User: The target is an archaeal transcription regulator AsnC/Lrp ligand binding domain-containing protein.

Target sequence: MPLAFLLLNVKPGKEEDVLKALAEIKEVKEAHRVYGVYDTLVKVQADTMENLKSILNNRVKRIENITSVVSLIVTSG

Starting nanobody, numbered sequentially: QVQLQESGGGLVQAGGSLRLSCAASGSISSLDGDGWYRQAPGKQREFVAISFHGKIYPAGSVKGRFTISRDNAKNTVYLQMNSLEPEDTAVYYCNVFWGIGEYWGQGTQVTVSA

This is the structural model for those sequences.
Amino acid sequence: MPLAFLLLNVKPGKEEDVLKALAEIKEVKEAHRVYGVYDTLVKVQADTMENLKSILNNRVKRIENITSVVSLIVTSG
Amino acid sequence: QVQLQESGGGLVQAGGSLRLSCAASGSISSLDGDGWYRQAPGKQREFVAISFHGKIYPAGSVKGRFTISRDNAKNTVYLQMNSLEPEDTAVYYCNVFWGIGEYWGQGTQVTVSA
Repeated sequence: MPLAFLLLNVKPGKEEDVLKALAEIKEVKEAHRVYGVYDTLVKVQADTMENLKSILNNRVKRIENITSVVSLIVTSG
Repeated sequence: QVQLQESGGGLVQAGGSLRLSCAASGSISSLDGDGWYRQAPGKQREFVAISFHGKIYPAGSVKGRFTISRDNAKNTVYLQMNSLEPEDTAVYYCNVFWGIGEYWGQGTQVTVSA
């Protein structure tokens, strides 16, 4: 199944609001707090690459209080 | 397709270090990423760290104590664990990502005694 990781930064104090919004998306499989430049790592899996990209662009990236997003899409050679 | 075998676990005293190895059955030079998770008895599997295209993203709970590296010539990824605490006791699993797939090892036990 197509897989991506998202690296997020979230507005301070809004971390739970973002986690709740992520939990409503079935393709979001995991969300973790991480140490470093980003504060959150999200694992997303979908049935097709097209659906994966739609989830990223039309659902996750539209969540309020996310201040930055980097997408790490798992691709095959 | 790809088979993974962890090794290097064992018993260690608090404050000690271990390096876990995850040997792949094939070339890993084209991997997008690799990661480590752990599961303590009676708990859910917990994220430890991932590496993606040469950058490492560790869990907040392990912060600066654990790091990931790999040796493409040996088809092996490593988890270096330093300053171990009893709370780090768990079965540790490696995984790798490439293609449309995600592949998992069978796990290796790490026990940290007080």

All structures and binding changes here are computed predictions, not lab measurements.

Is the binder variant with Asp32 to Lys, Tyr57 to Gln and Ile100 to Ala predicted to strengthen or weaken binding?

Model: Predicted to weaken it. The binder loses hydrogen bonds from positions 32 and 100 to the backbones of target Thr75 and Met1. Gln57, in CDR2, keeps target Leu7 but trades Leu72 for Val34. The lost bonds may matter, though no mutation is isolated.

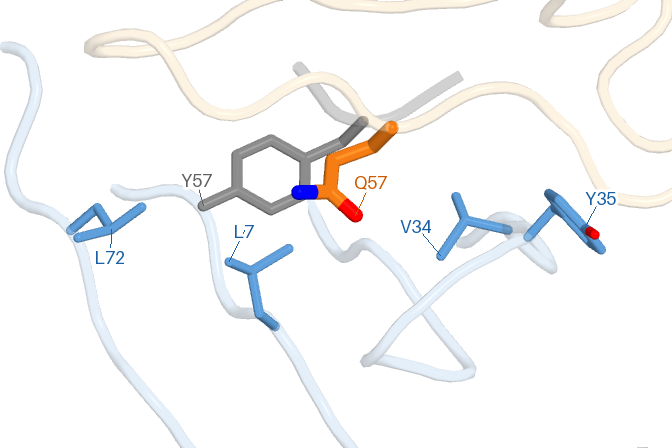
Binder Tyr57 to Gln near target Leu7, Val34 and Leu72, with the old side chain gray, the new one orange and the target's residues blue. The close-ups each come from a single predicted structure, whose polar contacts are dashed; some don't hold up in repeat predictions, and the text doesn't count them.

User: Determine whether binding rises after Ile50 to Glu, Phe97 to Tyr and Gly99 to Asp.

Model: No, predicted binding falls sharply, and the binder cannot be placed reliably. Its Ile50 normally rests against target Phe5 and Leu41, where burying a negative charge is probably costly.

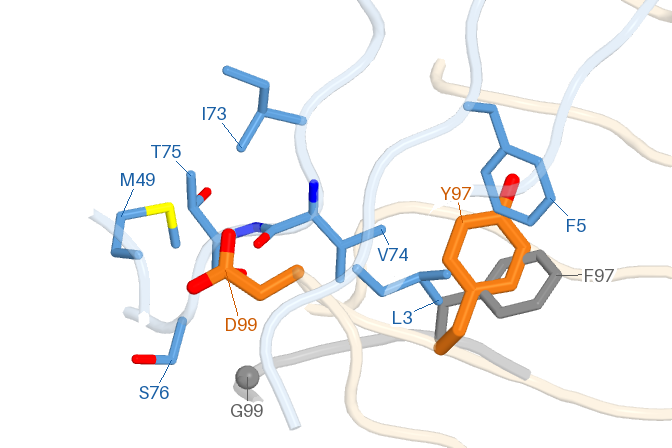
Binder Phe97 to Tyr and Gly99 to Asp, overlaid on the earlier pose, near target Leu3, Phe5 and Val74.

User: Is binding worse or better with Phe52 to Trp, Ile100 to Val and Glu102 to Lys?

Model: Much worse in the prediction, with no dependable binding arrangement. Tryptophan may crowd the spot Phe52 occupies against target Phe5, Leu72 and Val74, while Lys102 reverses the charge that pairs with target Lys43.

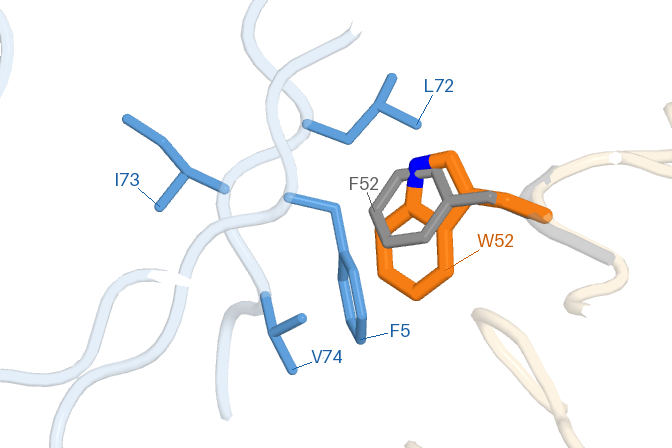
Binder Phe52 to Trp beside target Phe5, Leu72 and Val74.

User: Explain how Phe97 to Tyr alone changes binding.

Model: It leaves predicted binding about as is. Either ring at this CDR3 position lies against target Leu3, Phe5 and Val74, so the hydroxyl seems tolerated. The starting nanobody remains the best design so far.

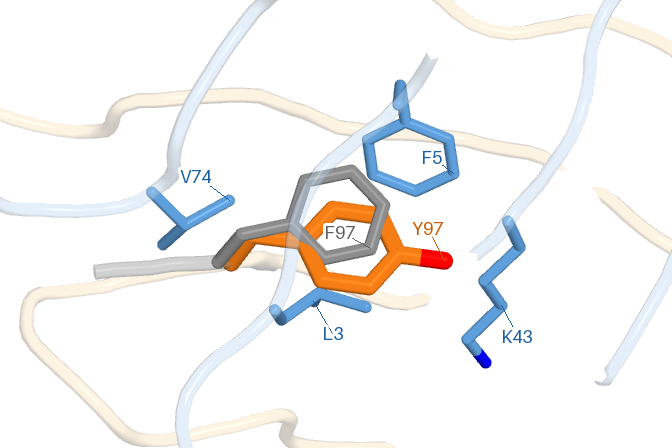
Binder Phe97 to Tyr among target Leu3, Phe5, Lys43 and Val74.

User: Thinking about Asp32 to Gly, Phe52 to Tyr and Phe97 to His. Worth it?

Model: Probably not; binding is predicted to fall. Tyr52 and His97 gain hydrogen bonds to the target's Ile73 backbone and Lys43, respectively, but all three positions give up packing against target Val74, and Gly32 loses the Thr75 bond. The new polar contacts may not repay those losses.

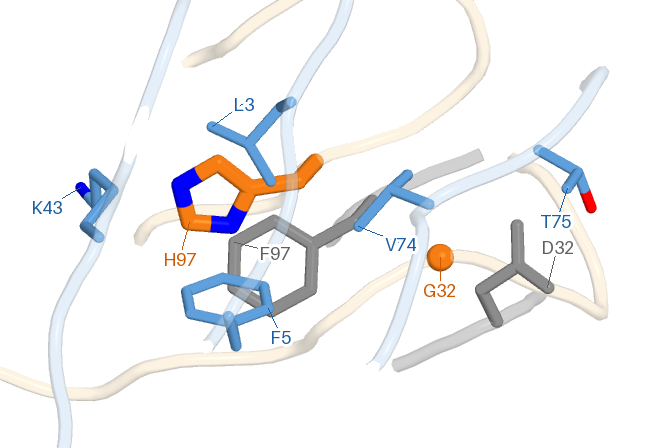
Binder Phe97 to His and Asp32 to Gly near target Lys43, Val74 and Thr75.

User: Are Pro58 to Asp, Phe97 to Ile and Gly99 to Leu predicted to strengthen or weaken binding?

Model: Predicted to weaken it greatly. The binder's placement becomes uncertain, so the new contacts are unknown. Possible causes include removing its ring from target Leu3 and Phe5 and putting a charge beside target Tyr35.

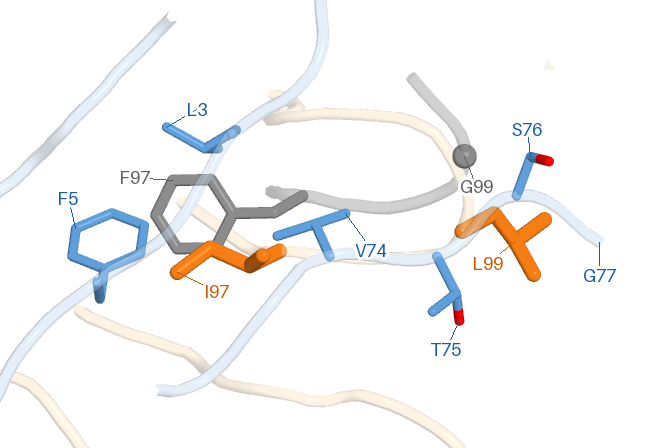
Binder Phe97 to Ile and Gly99 to Leu near target Leu3, Phe5 and Ser76.

User: Determine whether binding rises after Phe52 to Ile, Pro58 to Ala and Ile100 to Trp.

Model: Yes, it is predicted to rise, making this the best design so far. In CDR3, Trp100 lies against target Met1 and Pro2, replacing a backbone hydrogen bond to Met1. In CDR2, Ala58 preserves the backbone bond with target Tyr35, and Ile52 keeps target Phe5 but loses Leu72 and Val74. The broad tryptophan ring may supply the gain, but its share cannot be separated.

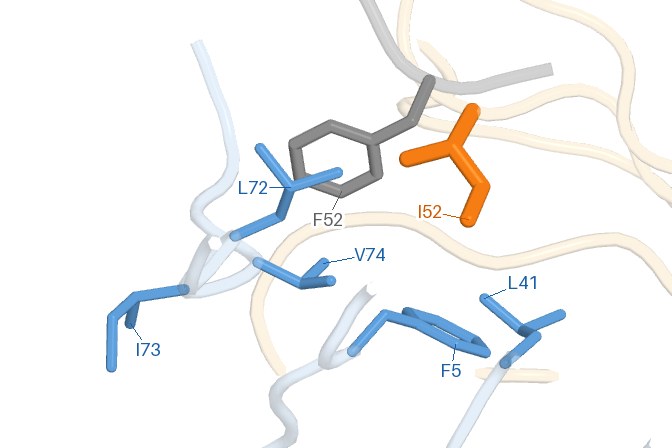
Binder Phe52 to Ile beside target Phe5, Leu72 and Val74.

User: Building on that, is binding worse or better with Asp32 to His, Ile50 to Thr and Glu102 to Leu?

Model: Predicted to be far worse, with no trustworthy model of the complex. Leu102 cannot form the salt bridge to target Lys43, and Thr50 offers target Phe5 less hydrophobic surface; either could contribute.

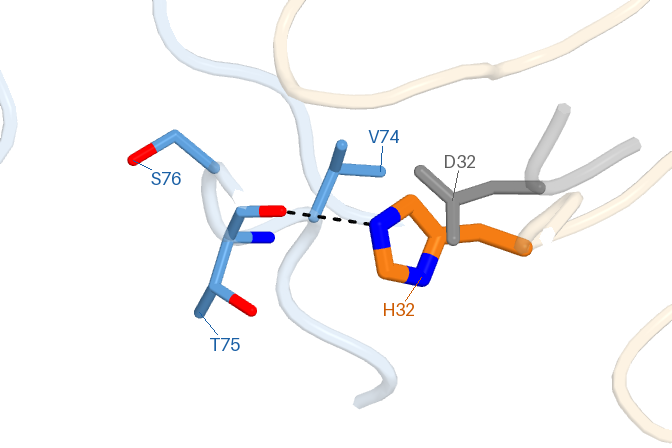
Binder Asp32 to His near target Val74, Thr75 and Ser76.

User: Explain briefly how Gly33 to Ala changes binding.

Model: It boosts predicted binding and is carried forward. Glycine at this CDR1 position has no lasting contact, whereas alanine reaches target Phe5, its methyl probably filling a small gap. Binder Phe97 also gains contact with target Lys43, and binder Trp100 touches target Leu3 and hydrogen-bonds to the Val74 backbone.

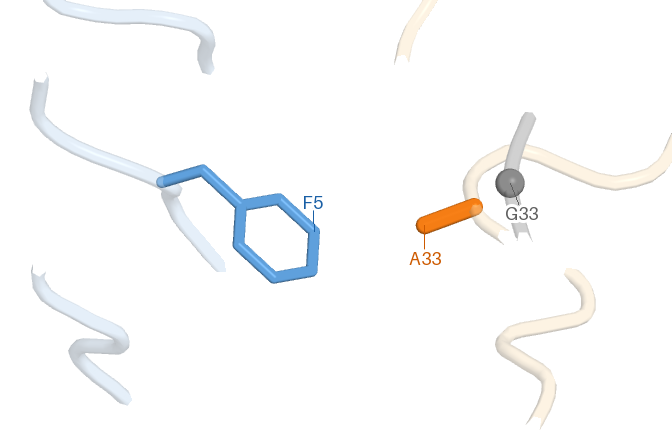
Binder Gly33 to Ala next to target Phe5.

User: Thinking about Ala33 to Pro, Phe97 to Tyr and Trp100 to Ser. Worth it?

Model: Probably not; weaker binding is expected. Binder Trp100 by now spans both ends of the target chain, Met1 to Leu3 and Val74, Ser76 and Gly77, while serine only grazes Met1. That loss seems to outweigh Pro33 reaching target Leu72 and Val74 and Tyr97 hydrogen-bonding to target Lys43.

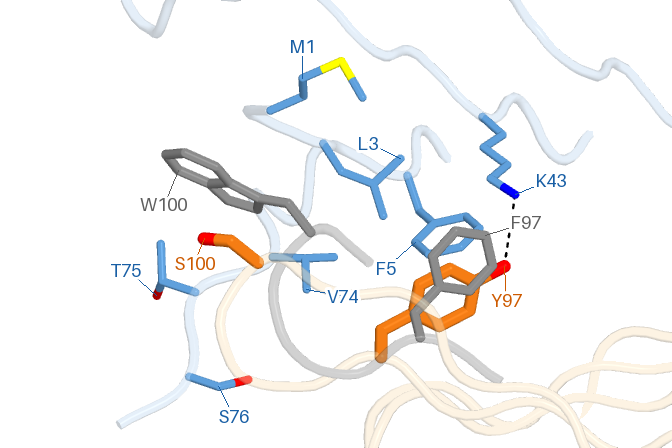
Binder Trp100 to Ser and Phe97 to Tyr near target Met1, Lys43 and Ser76.

User: Are Ala33 to Pro, Phe97 to Trp and Trp100 to Phe predicted to strengthen or weaken binding?

Model: Predicted to weaken it substantially. Pro33 still meets target Phe5, and Trp97 keeps the old ring's partners. Phe100 touches target Met1, Pro2 and Met49 but loses the hydrogen bonds to the Val74 and Ser76 backbones, suggesting that an aromatic ring alone is not enough there.

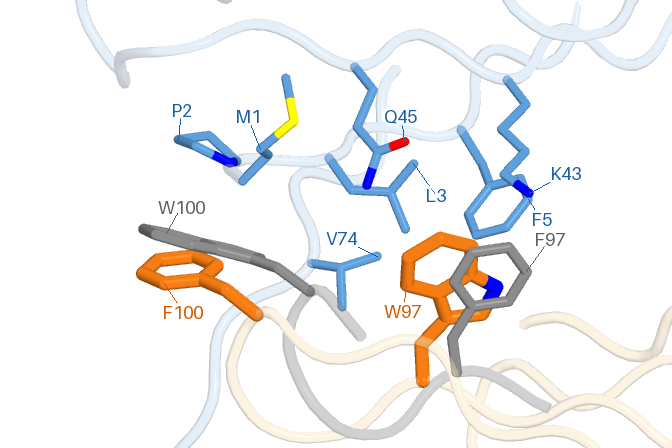
Binder Trp100 to Phe and Phe97 to Trp near target Met1, Pro2 and Phe5.

User: Determine whether binding rises after Phe97 to Tyr alone on the best design so far.

Model: No, predicted binding stays roughly flat, so Phe97 stays. Tyrosine keeps the packing against target Leu3, Phe5 and Lys43 and adds a hydrogen bond to Lys43, which perhaps only replaces bonds to water.

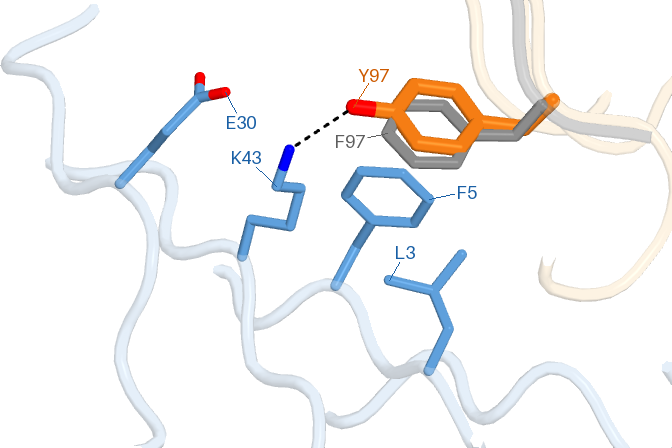
Binder Phe97 to Tyr beside target Leu3, Phe5, Glu30 and Lys43.

User: Is binding worse or better with Ala33 to Lys, Ile50 to Val and Ala58 to Tyr?

Model: Far worse, as modelled, and the binder's position is unresolved. Lys33 would bring a long, charged side chain to where a methyl meets target Phe5, and Tyr58 may be too bulky beside target Tyr35.

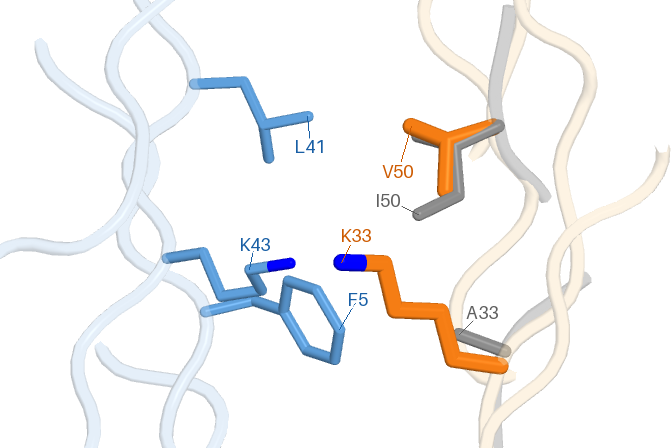
Binder Ala33 to Lys and Ile50 to Val, overlaid on the earlier pose, near target Phe5, Leu41 and Lys43.

User: Explain briefly how Ile50 to Thr, Tyr57 to Phe and Ala58 to Ile change binding.

Model: They erode predicted binding severely. Thr50 loses target Phe5 and only brushes Leu41, while Phe57 keeps target Leu7 and adds Val34. Ile58 retains the backbone bond with target Tyr35. Lost packing at 50 and added bulk at 58 are both plausible causes.

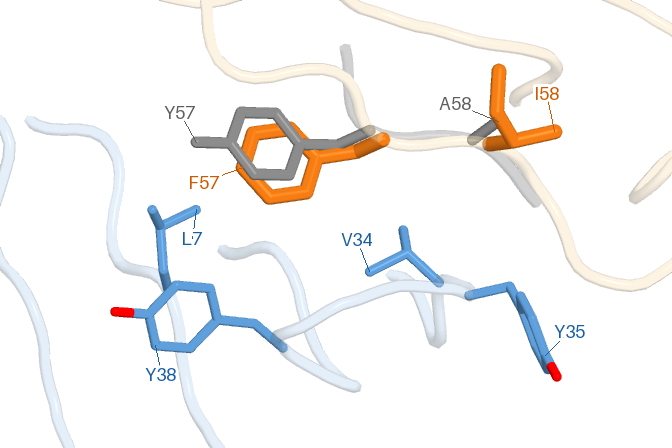
Binder Tyr57 to Phe and Ala58 to Ile near target Leu7, Val34 and Tyr35.

User: Thinking about just Ala58 to Val. Worth it?

Model: Probably not; a large drop in binding is predicted. The backbone bond with target Tyr35 survives, and binder Tyr57 gains neighbours, but distant binder Trp100 loses target Leu3, Gly77 and its bond to Ser76. A branched side chain at 58 may shift how the whole binder sits, though the local contacts don't explain the drop.

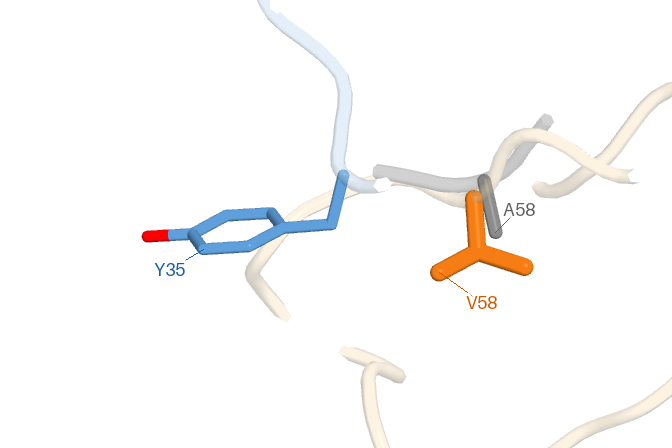
Binder Ala58 to Val next to target Tyr35.

User: Are Ile52 to Val, Tyr57 to Leu and Trp100 to Ser predicted to strengthen or weaken binding?

Model: Predicted to weaken it markedly. Val52 keeps target Phe5 and Leu72, and Leu57 adds target Val34 and Tyr38. However, Ser100 merely skims target Thr75, and binder Ala33 leaves target Phe5. Losing tryptophan's hold on the target's chain ends is a likely contributor.

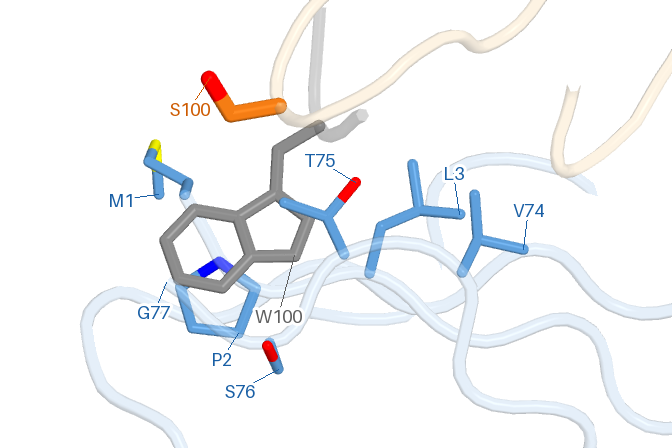
Binder Trp100 to Ser near target Met1, Pro2, Thr75 and Ser76.

User: Determine whether binding rises after Phe97 to Arg, Gly99 to Asp and Trp100 to Ser.

Model: No, computed binding falls steeply. Arg97 loses target Phe5 and brings a positive charge close to target Lys43, while Ser100 makes only glancing contacts. A new backbone hydrogen bond from Asp99 to target Ser76 apparently cannot compensate.

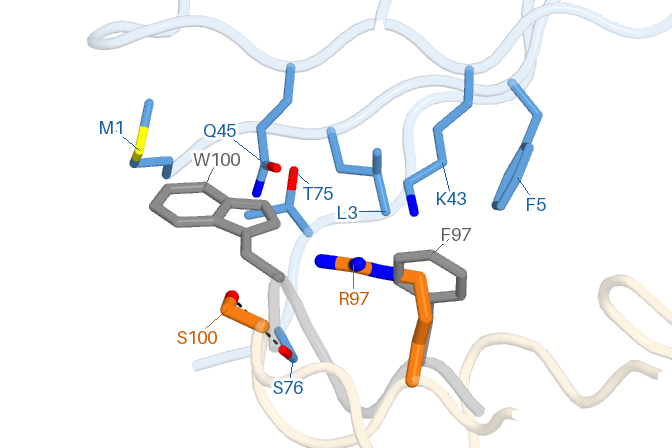
Binder Trp100 to Ser and Phe97 to Arg near target Phe5, Lys43 and Ser76.

User: Is binding worse or better with Tyr57 to Val, Phe97 to Tyr and Trp98 to Arg?

Model: Predicted to be better, and this becomes the best design so far. Val57 keeps target Leu7 and adds Val34 and Leu41. Nearby, binder Lys55 reaches target Leu7 and Leu72, and binder Gly60 gains a backbone bond with target Arg33. Tyr97 hydrogen-bonds to target Lys43 but is neutral alone, and position 98 has no persistent contact either way. Valine's fit in the hydrophobic patch is thus a plausible explanation, though no variant isolates it.

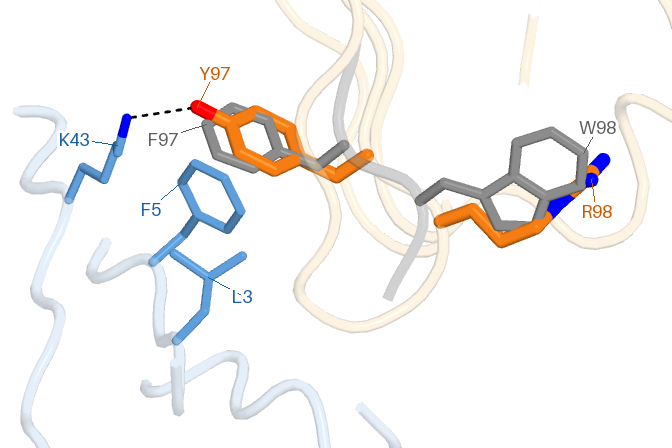
Binder Phe97 to Tyr and Trp98 to Arg, with target Leu3, Phe5 and Lys43.

User: Explain briefly how Asp32 to Asn, Val57 to Leu and Trp100 to Tyr change binding.

Model: They erode predicted binding heavily. Asn32 still touches target Val74, Leu57 trades target Leu41 for Tyr38, and binder Lys55 loses target Leu72. Tyr100 reaches both ends of the target chain but lacks tryptophan's hydrogen bonds to Val74 and Ser76, which may account for part of the loss.

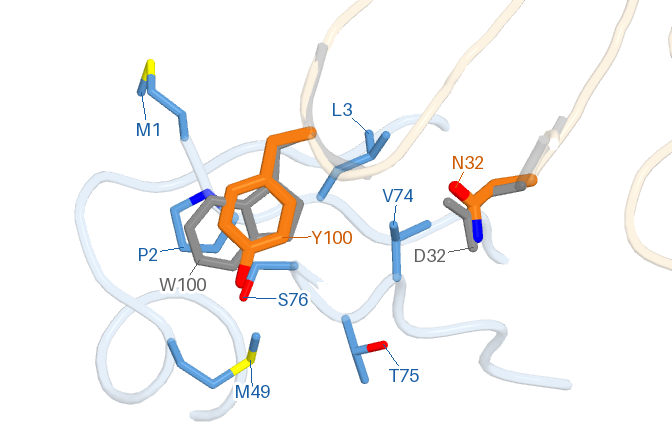
Binder Trp100 to Tyr and Asp32 to Asn near target Met1, Val74 and Ser76.

User: Which design is best overall?

Model: The one carrying Gly33 to Ala, Phe52 to Ile, Tyr57 to Val, Pro58 to Ala, Phe97 to Tyr, Trp98 to Arg and Ile100 to Trp. It is predicted to bind far better than the start, with a confidently modelled interface.

Its sequence: QVQLQESGGGLVQAGGSLRLSCAASGSISSLDADGWYRQAPGKQREFVAISIHGKIVAAGSVKGRFTISRDNAKNTVYLQMNSLEPEDTAVYYCNVYRGWGEYWGQGTQVTVSA

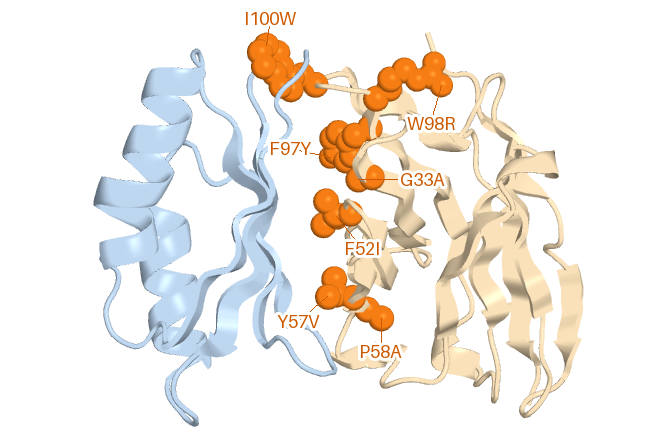
The whole final complex, with the target pale blue, the binder pale orange and side chains that differ from the start as orange spheres.

User: What does this target want from a binder?

Model: The predictions favor compact hydrophobic side chains over the target's strands: binder Ala33, Ile50 and Ile52 around target Phe5, and binder Val57 against target Leu7, Leu41 and the loop residue Val34. Only Ala33 shows a gain on its own.

In CDR3, they favor Phe or Tyr at 97, Glu102 paired with target Lys43, and Trp100 spanning the target's chain ends and bonding to its backbone. A small Ala58 suits the backbone pairing with target Tyr35. The binder's unchanged framework residues Tyr37, Phe47 and Gly60 meet target Glu30, His32 and Arg33, respectively.

The predictions disfavor valine at 58 and probably other bulky residues there. Judging from combined mutations, they also argue against replacing Trp100, putting polar or charged residues at 33 or 50, and placing positive charge near target Lys43.